Review of nanobody edits against a bacterial DUF2283 domain-containing protein

The target is a bacterial DUF2283 domain-containing protein: MAETLTLKYDPVGDILYINKCSPYPNQESEELGDDIIVRLNPETGEVENLEILFFSQRLREQKELNLPLKVNLKLIT

The starting nanobody, numbered sequentially like the target, is: EVQLVESGGGVVQPGRSLRLSCAASGFTFSKNAMHWVRQAPGKGLEWIGYISSSGRTNYNPSLKSLVTISRDDSTNTLYLQMNSLRAEDTAIYYCAKLPLSGIRNLSRDGSGYWGKGTLVTVSS

This is the structural model for those sequences.
């Protein structure tokens, strides 16, 4: 079974969630700037979730969103 | 340890204004979005709004005209200004540091950190 990222948008809060897993209480969190929040595994330091605030406003005002992350993207085959 | 302590609640007359405070400790306040949530007697939790670390705000549309959220990062304090209070604004008001994935399905038993709340009673 391959794991995928889940994208979920909350129109009331105007927040785009990008999740590897469900958020949990003792997860570490910090803001990366530009109203982007990351949640981190407290044991490994790995990024598990992104919370992108004011998402629809960005679509109207900005052409691109830069995430300060290193990633390896692989298709599920 | 994350601690959130609300204050400023009490009994106020309809039409008056009230400012609530939330003192935060145990985390880097200036780098976190913060929320206000309320619970009226016999009702579920109602999300009021959030303020990002940059000071930008977003509010529950039903409350947008009545409330203003602000923050003072030098004192680690979150504020809720409420204007033209009505009897239906009687509630326990909580500040919270939440994962944002479920603001419509809030639970104090779920993820996130919550204060103990401060009671606001709007009564003539």
């Amino acid at each position: 079974m391959a794991e995928t990222l889940t994208l979920k948008y909350d129109p009331v809060g105007d927040i785009l969630y990008i999740n590897k897993c469900s958020p949990y209480p003792n997860q570490e969190s910090e803001e990366l700037g530009d109203d982007i929040i990351v949640r981190l595994n407290p044991e490994t330091g790995e990024v598990e979730n992104l919370e992108i605030l004011f998402f629809s406003q960005r679509l109207r005002e900005q052409k691109e969103l830069n995430l300060p992350l290193k990633v390896n993207l692989k298709l599920i085959t | 340890e994350v601690q959130l302590v609300e204050s400023g609640g009490g009994v106020v007359q309809p039409g008056r204004s009230l400012r609530l405070s939330c003192a935060a400790s145990g985390f880097t306040f200036s780098k976190n979005a913060m929320h206000w949530v309320r619970q009226a007697p016999g009702k579920g939790l109602e999300w009021i709004g959030y303020i990002s670390s940059s000071g930008r705000t977003n509010y529950n549309p039903s409350l947008k005209s009545l409330v203003t959220i602000s923050r003072d990062d030098s004192t680690n304090t979150l504020y809720l200004q409420m204007n033209s209070l009505r009897a239906e604004d009687t509630a326990i008001y909580y500040c919270a540091k939440l994962p944002l994935s479920g603001i419509r399905n809030l639970s104090r038993d779920g993820s996130g950190y919550w204060g103990k709340g401060t009671l606001v009673t709007v009564s003539s």

All structures and outcomes here are computed predictions about the binding interface, and none is measured.

The first candidate changes binder asparagine 58 to arginine, in CDR2, and is predicted to help binding. Asn58 hydrogen bonds to the backbone of target Gly13. Arginine instead bonds to the backbone of target Pro11 and Val12 while lying against Gly13 and Asp14, so its length probably lets it engage more of this loop. The edit is carried forward.

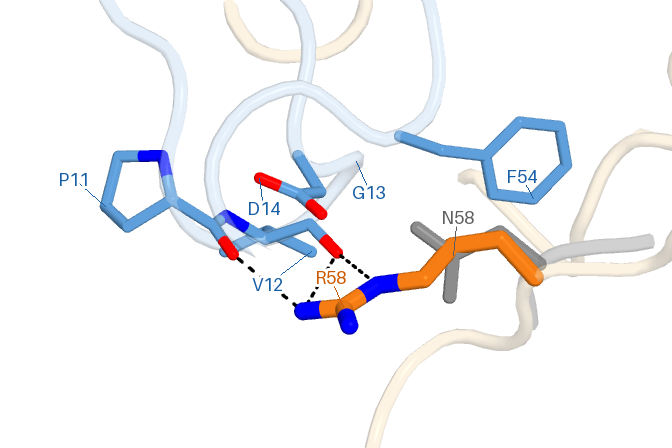
Asparagine 58 to arginine, with the old side chain gray, the new one orange, and target Pro11, Val12, Gly13, Asp14 and Phe54 blue. Only one of the repeated predictions is pictured each time, with dashes for its possible hydrogen bonds; the text follows the consensus of the predictions, so the two can differ.

When asparagine 32 to arginine in CDR1 and arginine 56 to alanine in CDR2 are introduced, the predicted complex is far weaker than the running best. Binder Asn32 only grazes target Glu31, but Arg56 has a salt bridge to target Asp35, contact with Phe54 and a hydrogen bond to Gln57. The variant cannot be placed reliably, and neither edit can be blamed alone.

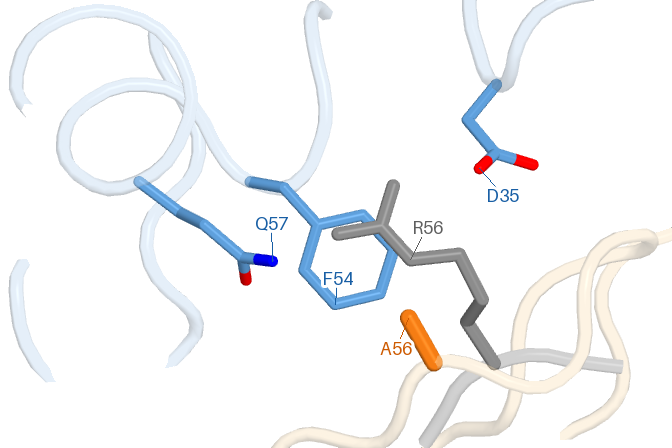
Arginine 56 to alanine, with target Asp35, Phe54 and Gln57.

Against the running best, the serine 52 to arginine variant loses heavily on predicted affinity. This CDR2 serine hydrogen bonds to target Asp35 and rests against Phe54. No dependable binding geometry emerges with arginine, which may be too large for the space.

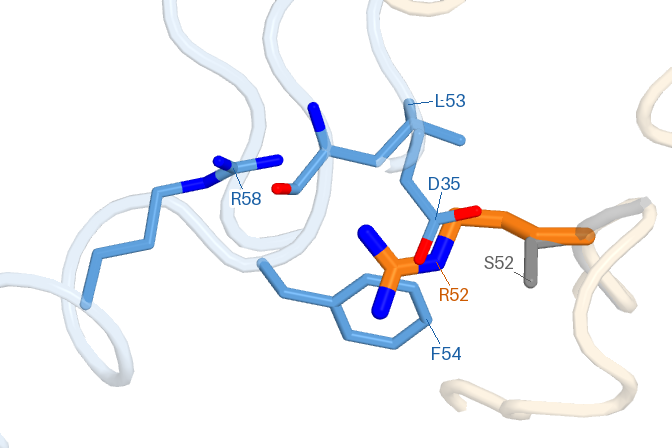
Serine 52 to arginine, laid onto the earlier design's pose, with target Asp35, Leu53, Phe54 and Arg58.

The next candidate pairs serine 52 to tyrosine with serine 54 to asparagine, and its modelled binding is far weaker than that of the running best. Both CDR2 serines hydrogen bond to target Asp35, and the new contacts cannot be read with confidence. Crowding at binder position 52 is again plausible, though the other edit may contribute.

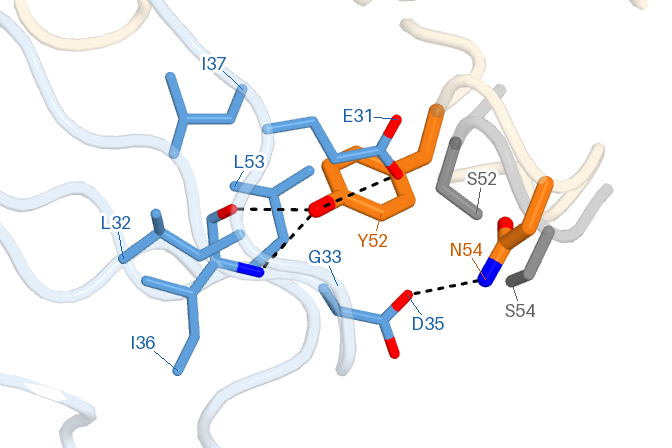
Serine 52 to tyrosine and serine 54 to asparagine, with target residues including Glu31, Asp35, Ile37 and Leu53.

Alanine 33 to threonine in CDR1, together with threonine 57 to alanine in CDR2, is predicted to help binding. Binder Ala33 only brushes target Ile37 and Leu53, whereas Thr33 hydrogen bonds to target Glu31 through both backbone and side chain. Binder position 57 stays at the fringe of target Phe54. In CDR3, Leu100 gains hydrophobic contact with target Ile15, Ile37 and Leu53. Both edits join the running best.

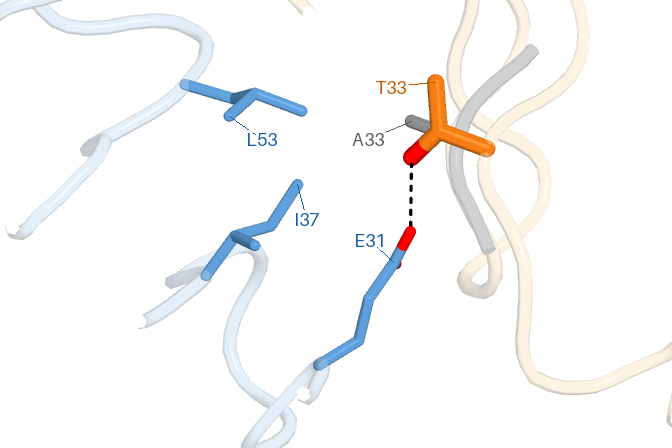
Alanine 33 to threonine, with target Glu31, Ile37 and Leu53.

When serine 53 to aspartate is introduced in CDR2, the modelled complex is weaker. Serine hydrogen bonds to target Glu31. Aspartate still touches that residue but puts a negative charge near both it and target Asp35, so repulsion is the likely cost.

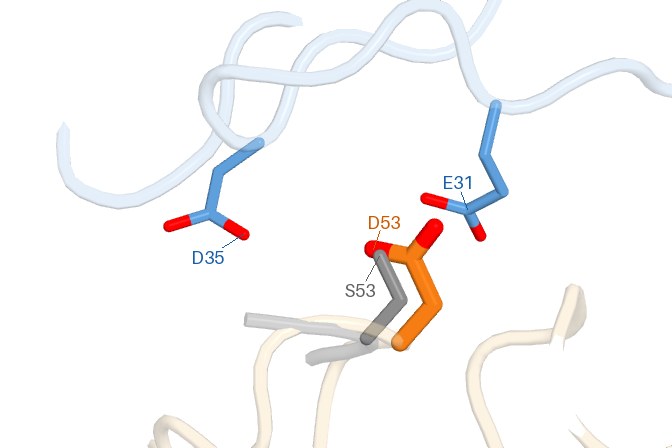
Serine 53 to aspartate, with target Glu31 and Asp35.

Against the running best, the arginine 58 to tyrosine variant loses on computed affinity. The ring lies against target Gly13, Asp14 and Phe54, but the hydrogen bonds to the backbone of Pro11 and Val12 disappear. The added aromatic contact apparently does not make up for them.

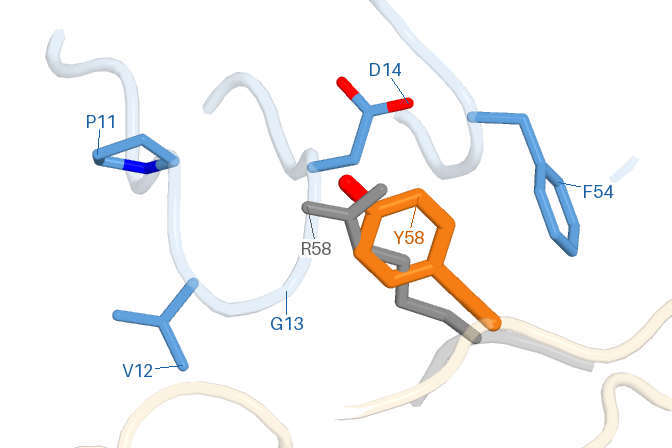
Arginine 58 to tyrosine, with target Pro11 through Asp14 and Phe54.

For the candidate combining serine 54 to isoleucine and arginine 58 to lysine, predicted binding is weaker than that of the running best. Isoleucine touches target Asp35 without hydrogen bonding to it. Lysine forms a salt bridge with target Asp14 but gives up arginine's bonds to the target backbone. Binder Arg56 also comes near the like charge of target Arg58. Any of these changes could contribute.

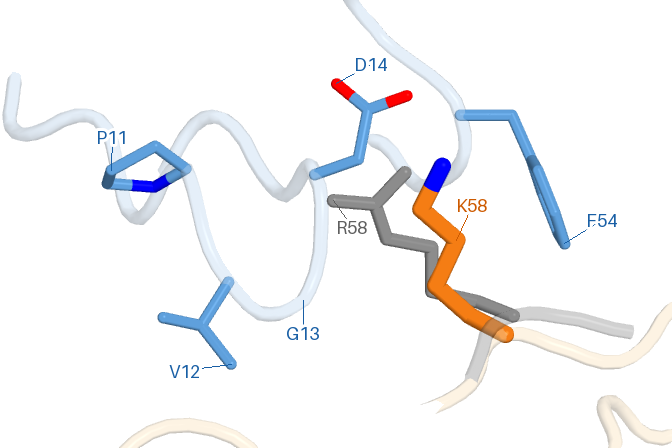
Arginine 58 to lysine, with target Pro11 through Asp14 and Phe54.

Alanine 57 to proline seems not to matter for predicted binding. Either residue only skims target Phe54, which may explain the tolerance despite some shifts in contacts elsewhere. The running best keeps alanine.

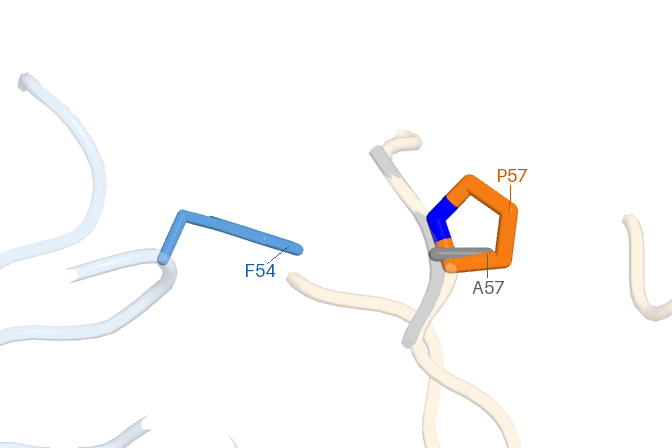
Alanine 57 to proline, with target Phe54.

When serine 52 to arginine is introduced with proline 99 to threonine in CDR3, the computed complex is far weaker. Binder Arg52 here forms salt bridges with target Glu31 and Asp35, but the hydrogen bonds from binder Ser52 and Ser54 to Asp35 are gone. Binder position 99 hardly reaches target Arg39 either way. Since Arg52 also fares badly alone, it is the likelier cause: complementary charge does not seem to repay the disruption of a close fit.

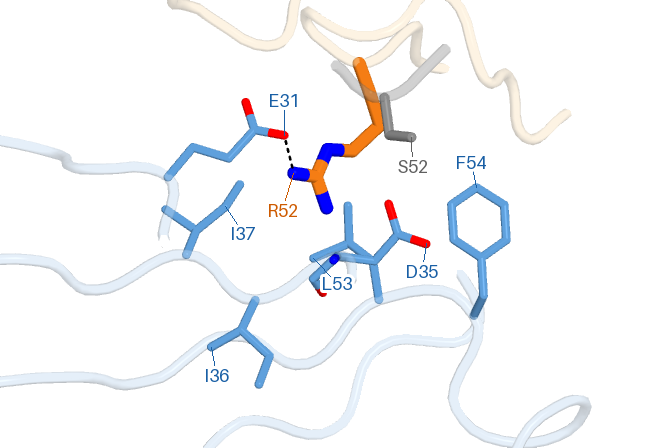
Serine 52 to arginine, with target residues including Glu31, Asp35, Leu53 and Phe54.

Against the running best, the serine 101 to threonine variant ties on predicted affinity and is not kept. This CDR3 serine touches target Tyr17 and Pro23 and bonds to Tyr17 through its backbone. Threonine retains only the packing against Tyr17, suggesting that the other contacts add little.

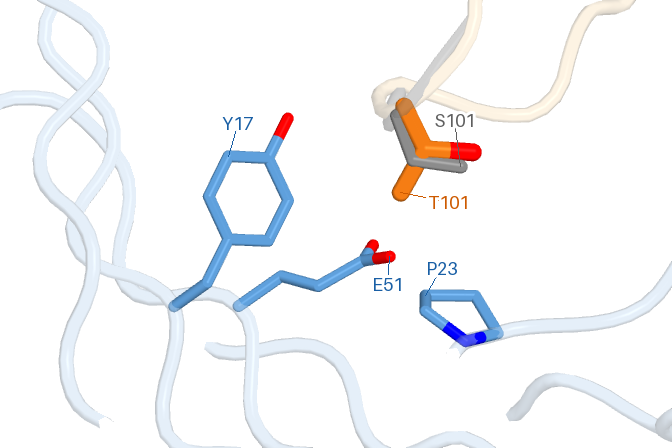
Serine 101 to threonine, with target Tyr17, Pro23 and Glu51.

The next candidate changes tyrosine 50 to phenylalanine in CDR2, and its modelled binding is on par with that of the running best. Removing the hydroxyl removes a hydrogen bond to the backbone of target Gly13, but the ring still sits against Gly13, Ile15, Leu53 and Phe54. The ring therefore appears to be the useful part. Tyrosine stays.

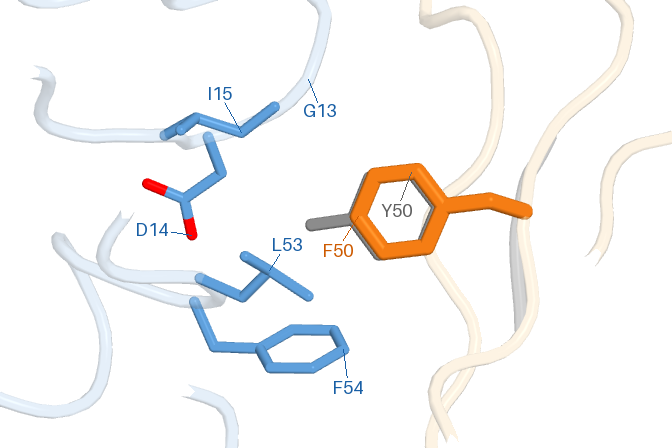
Tyrosine 50 to phenylalanine, with target Gly13, Asp14, Ile15, Leu53 and Phe54.

Serine 54 to lysine, together with arginine 104 to tyrosine in CDR3, is predicted to hurt binding. Lysine touches target Asp35 but lacks serine's hydrogen bond. Tyrosine stays against target Asp10 and Val12, replacing a salt bridge to Asp10 with a hydrogen bond. Each edit plausibly loosens the hold on an aspartate, and their effects cannot be separated.

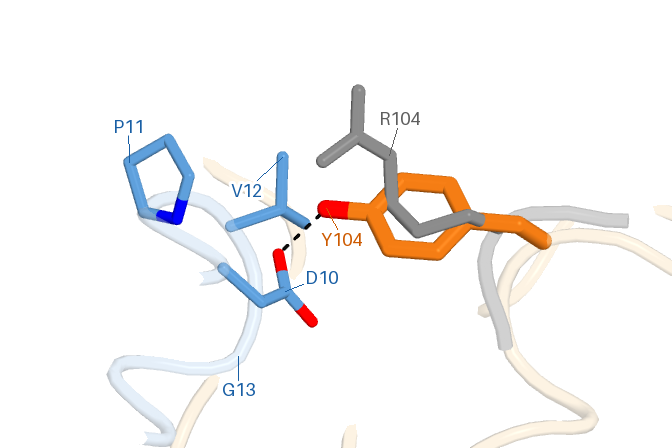
Arginine 104 to tyrosine, with target Asp10, Pro11, Val12 and Gly13.

When glycine 102 to glutamine is introduced in CDR3, the predicted complex is tighter. Neither residue makes lasting contact with the target, so the contacts do not explain the gain. Replacing a flexible glycine might steady the loop. The edit is carried forward.

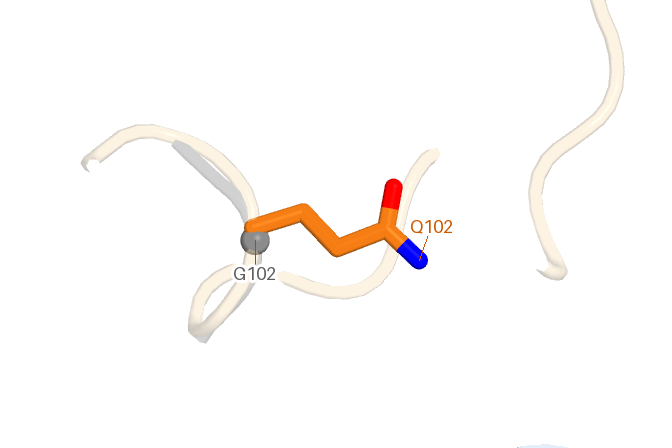
Glycine 102 to glutamine, with no target residue close enough to draw.

Against the running best, the arginine 56 to lysine variant ties on computed affinity. Lysine remains against target Phe54 but loses the salt bridge to Asp35 and the hydrogen bond to Gln57, so those polar contacts appear dispensable. Arginine is retained.

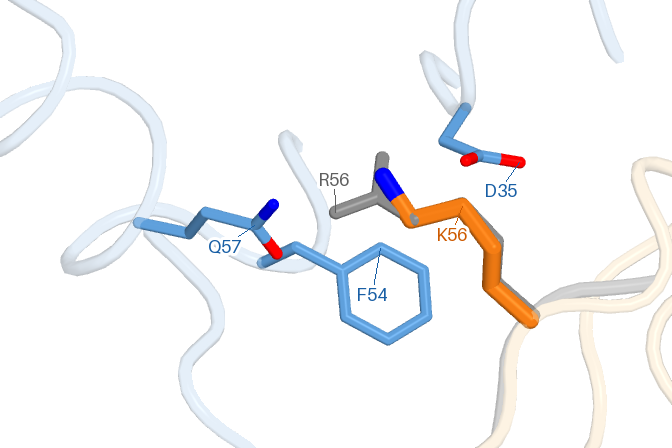
Arginine 56 to lysine, with target Asp35, Phe54 and Gln57.

The next candidate returns threonine 33 to alanine, and its predicted binding is weaker than that of the running best. The hydrogen bonds to target Glu31 vanish, and alanine finds no stable contact in their place. This isolates one half of the earlier paired edit and supports a contribution from binder Thr33 itself, which stays.

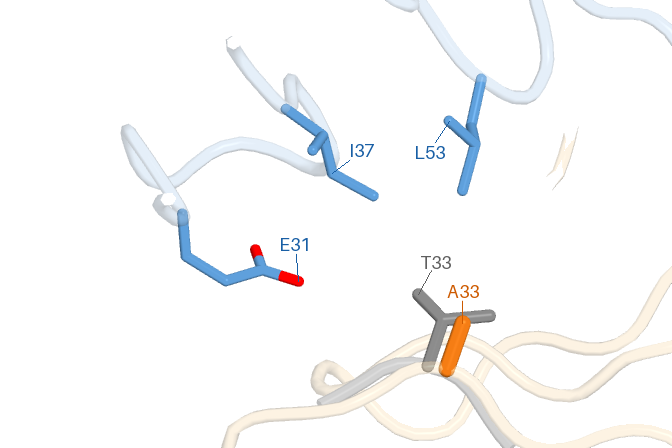
Threonine 33 to alanine, with target Glu31, Ile37 and Leu53.

Asparagine 32 to threonine seems to make no difference to modelled binding and is not kept. Both side chains have only marginal contact with target Glu31, so there is probably little to gain or lose in this exchange.

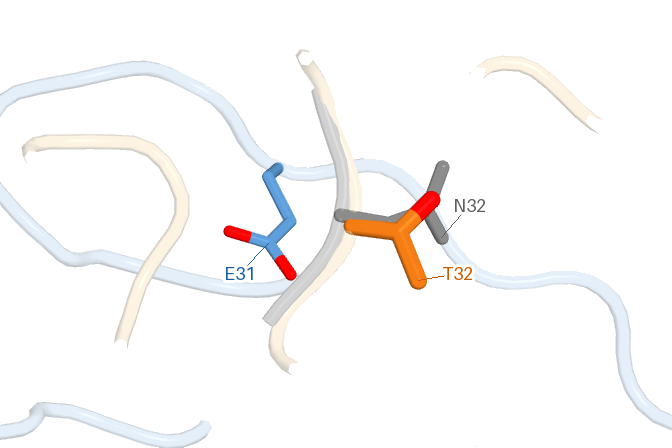
Asparagine 32 to threonine, with target Glu31.

When arginine 56 to asparagine is introduced, the predicted complex is about as tight as before, and the running best stands. Asparagine hydrogen bonds to target Asp35 and keeps contact with Phe54. A positive charge thus seems unnecessary here, while contact with target Phe54 is common to arginine, lysine and asparagine.

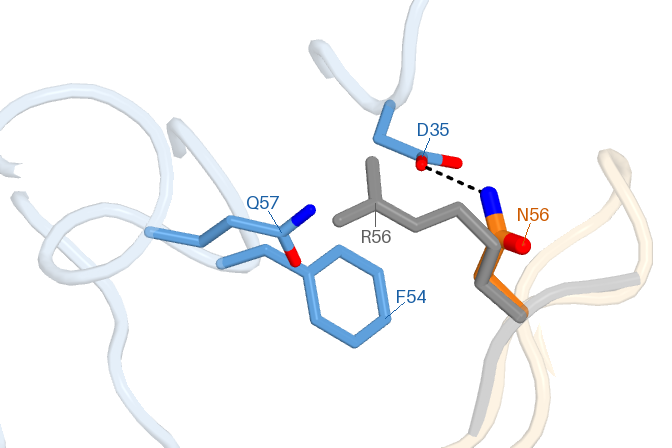
Arginine 56 to asparagine, with target Asp35, Phe54 and Gln57.

The best design overall carries alanine 33 to threonine, threonine 57 to alanine, asparagine 58 to arginine and glycine 102 to glutamine. It is predicted to bind far better than the starting nanobody, with moderate confidence in the modelled interface.

Its sequence is: EVQLVESGGGVVQPGRSLRLSCAASGFTFSKNTMHWVRQAPGKGLEWIGYISSSGRARYNPSLKSLVTISRDDSTNTLYLQMNSLRAEDTAIYYCAKLPLSQIRNLSRDGSGYWGKGTLVTVSS

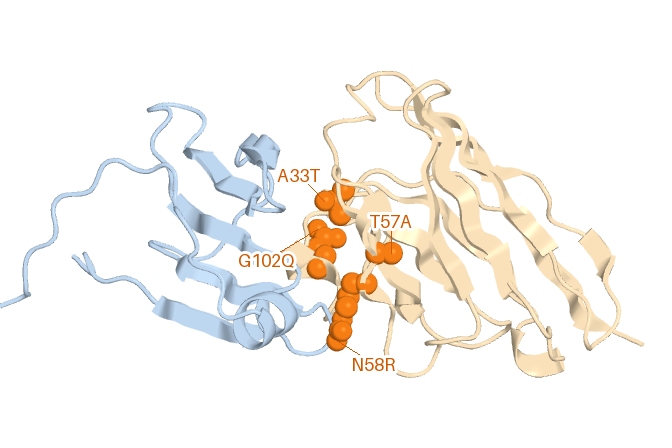
The whole final complex, with the target pale blue, the binder pale orange and the side chains that differ from the start as orange spheres.

The predictions favor a binder that meets target Glu31 and Asp35 with small, neutral hydrogen bond donors: Thr33 and Ser53 for the glutamate, Ser52 and Ser54 for the aspartate. They favor arginine at binder position 58, reaching the backbone of target Pro11 and Val12, and glutamine over glycine at binder position 102. The target's hydrophobic surface around Ile15 and Leu53 is covered by binder Leu100 and an aromatic ring at position 50, while framework Trp47 and Pro61 meet target Val12. Of these, only position 50 is tested. Binder Arg104 supplies a salt bridge to target Asp10, although the case for it, as for Ser54, rests on paired edits.

Binder positions 32, 56, 57 and 101 tolerate the single edits tried, without gain. The predictions argue against bulky residues at 52, negative charge at 53, alanine at 33, giving up arginine's hydrogen bonds at 58, and combining arginine at 32 with alanine at 56.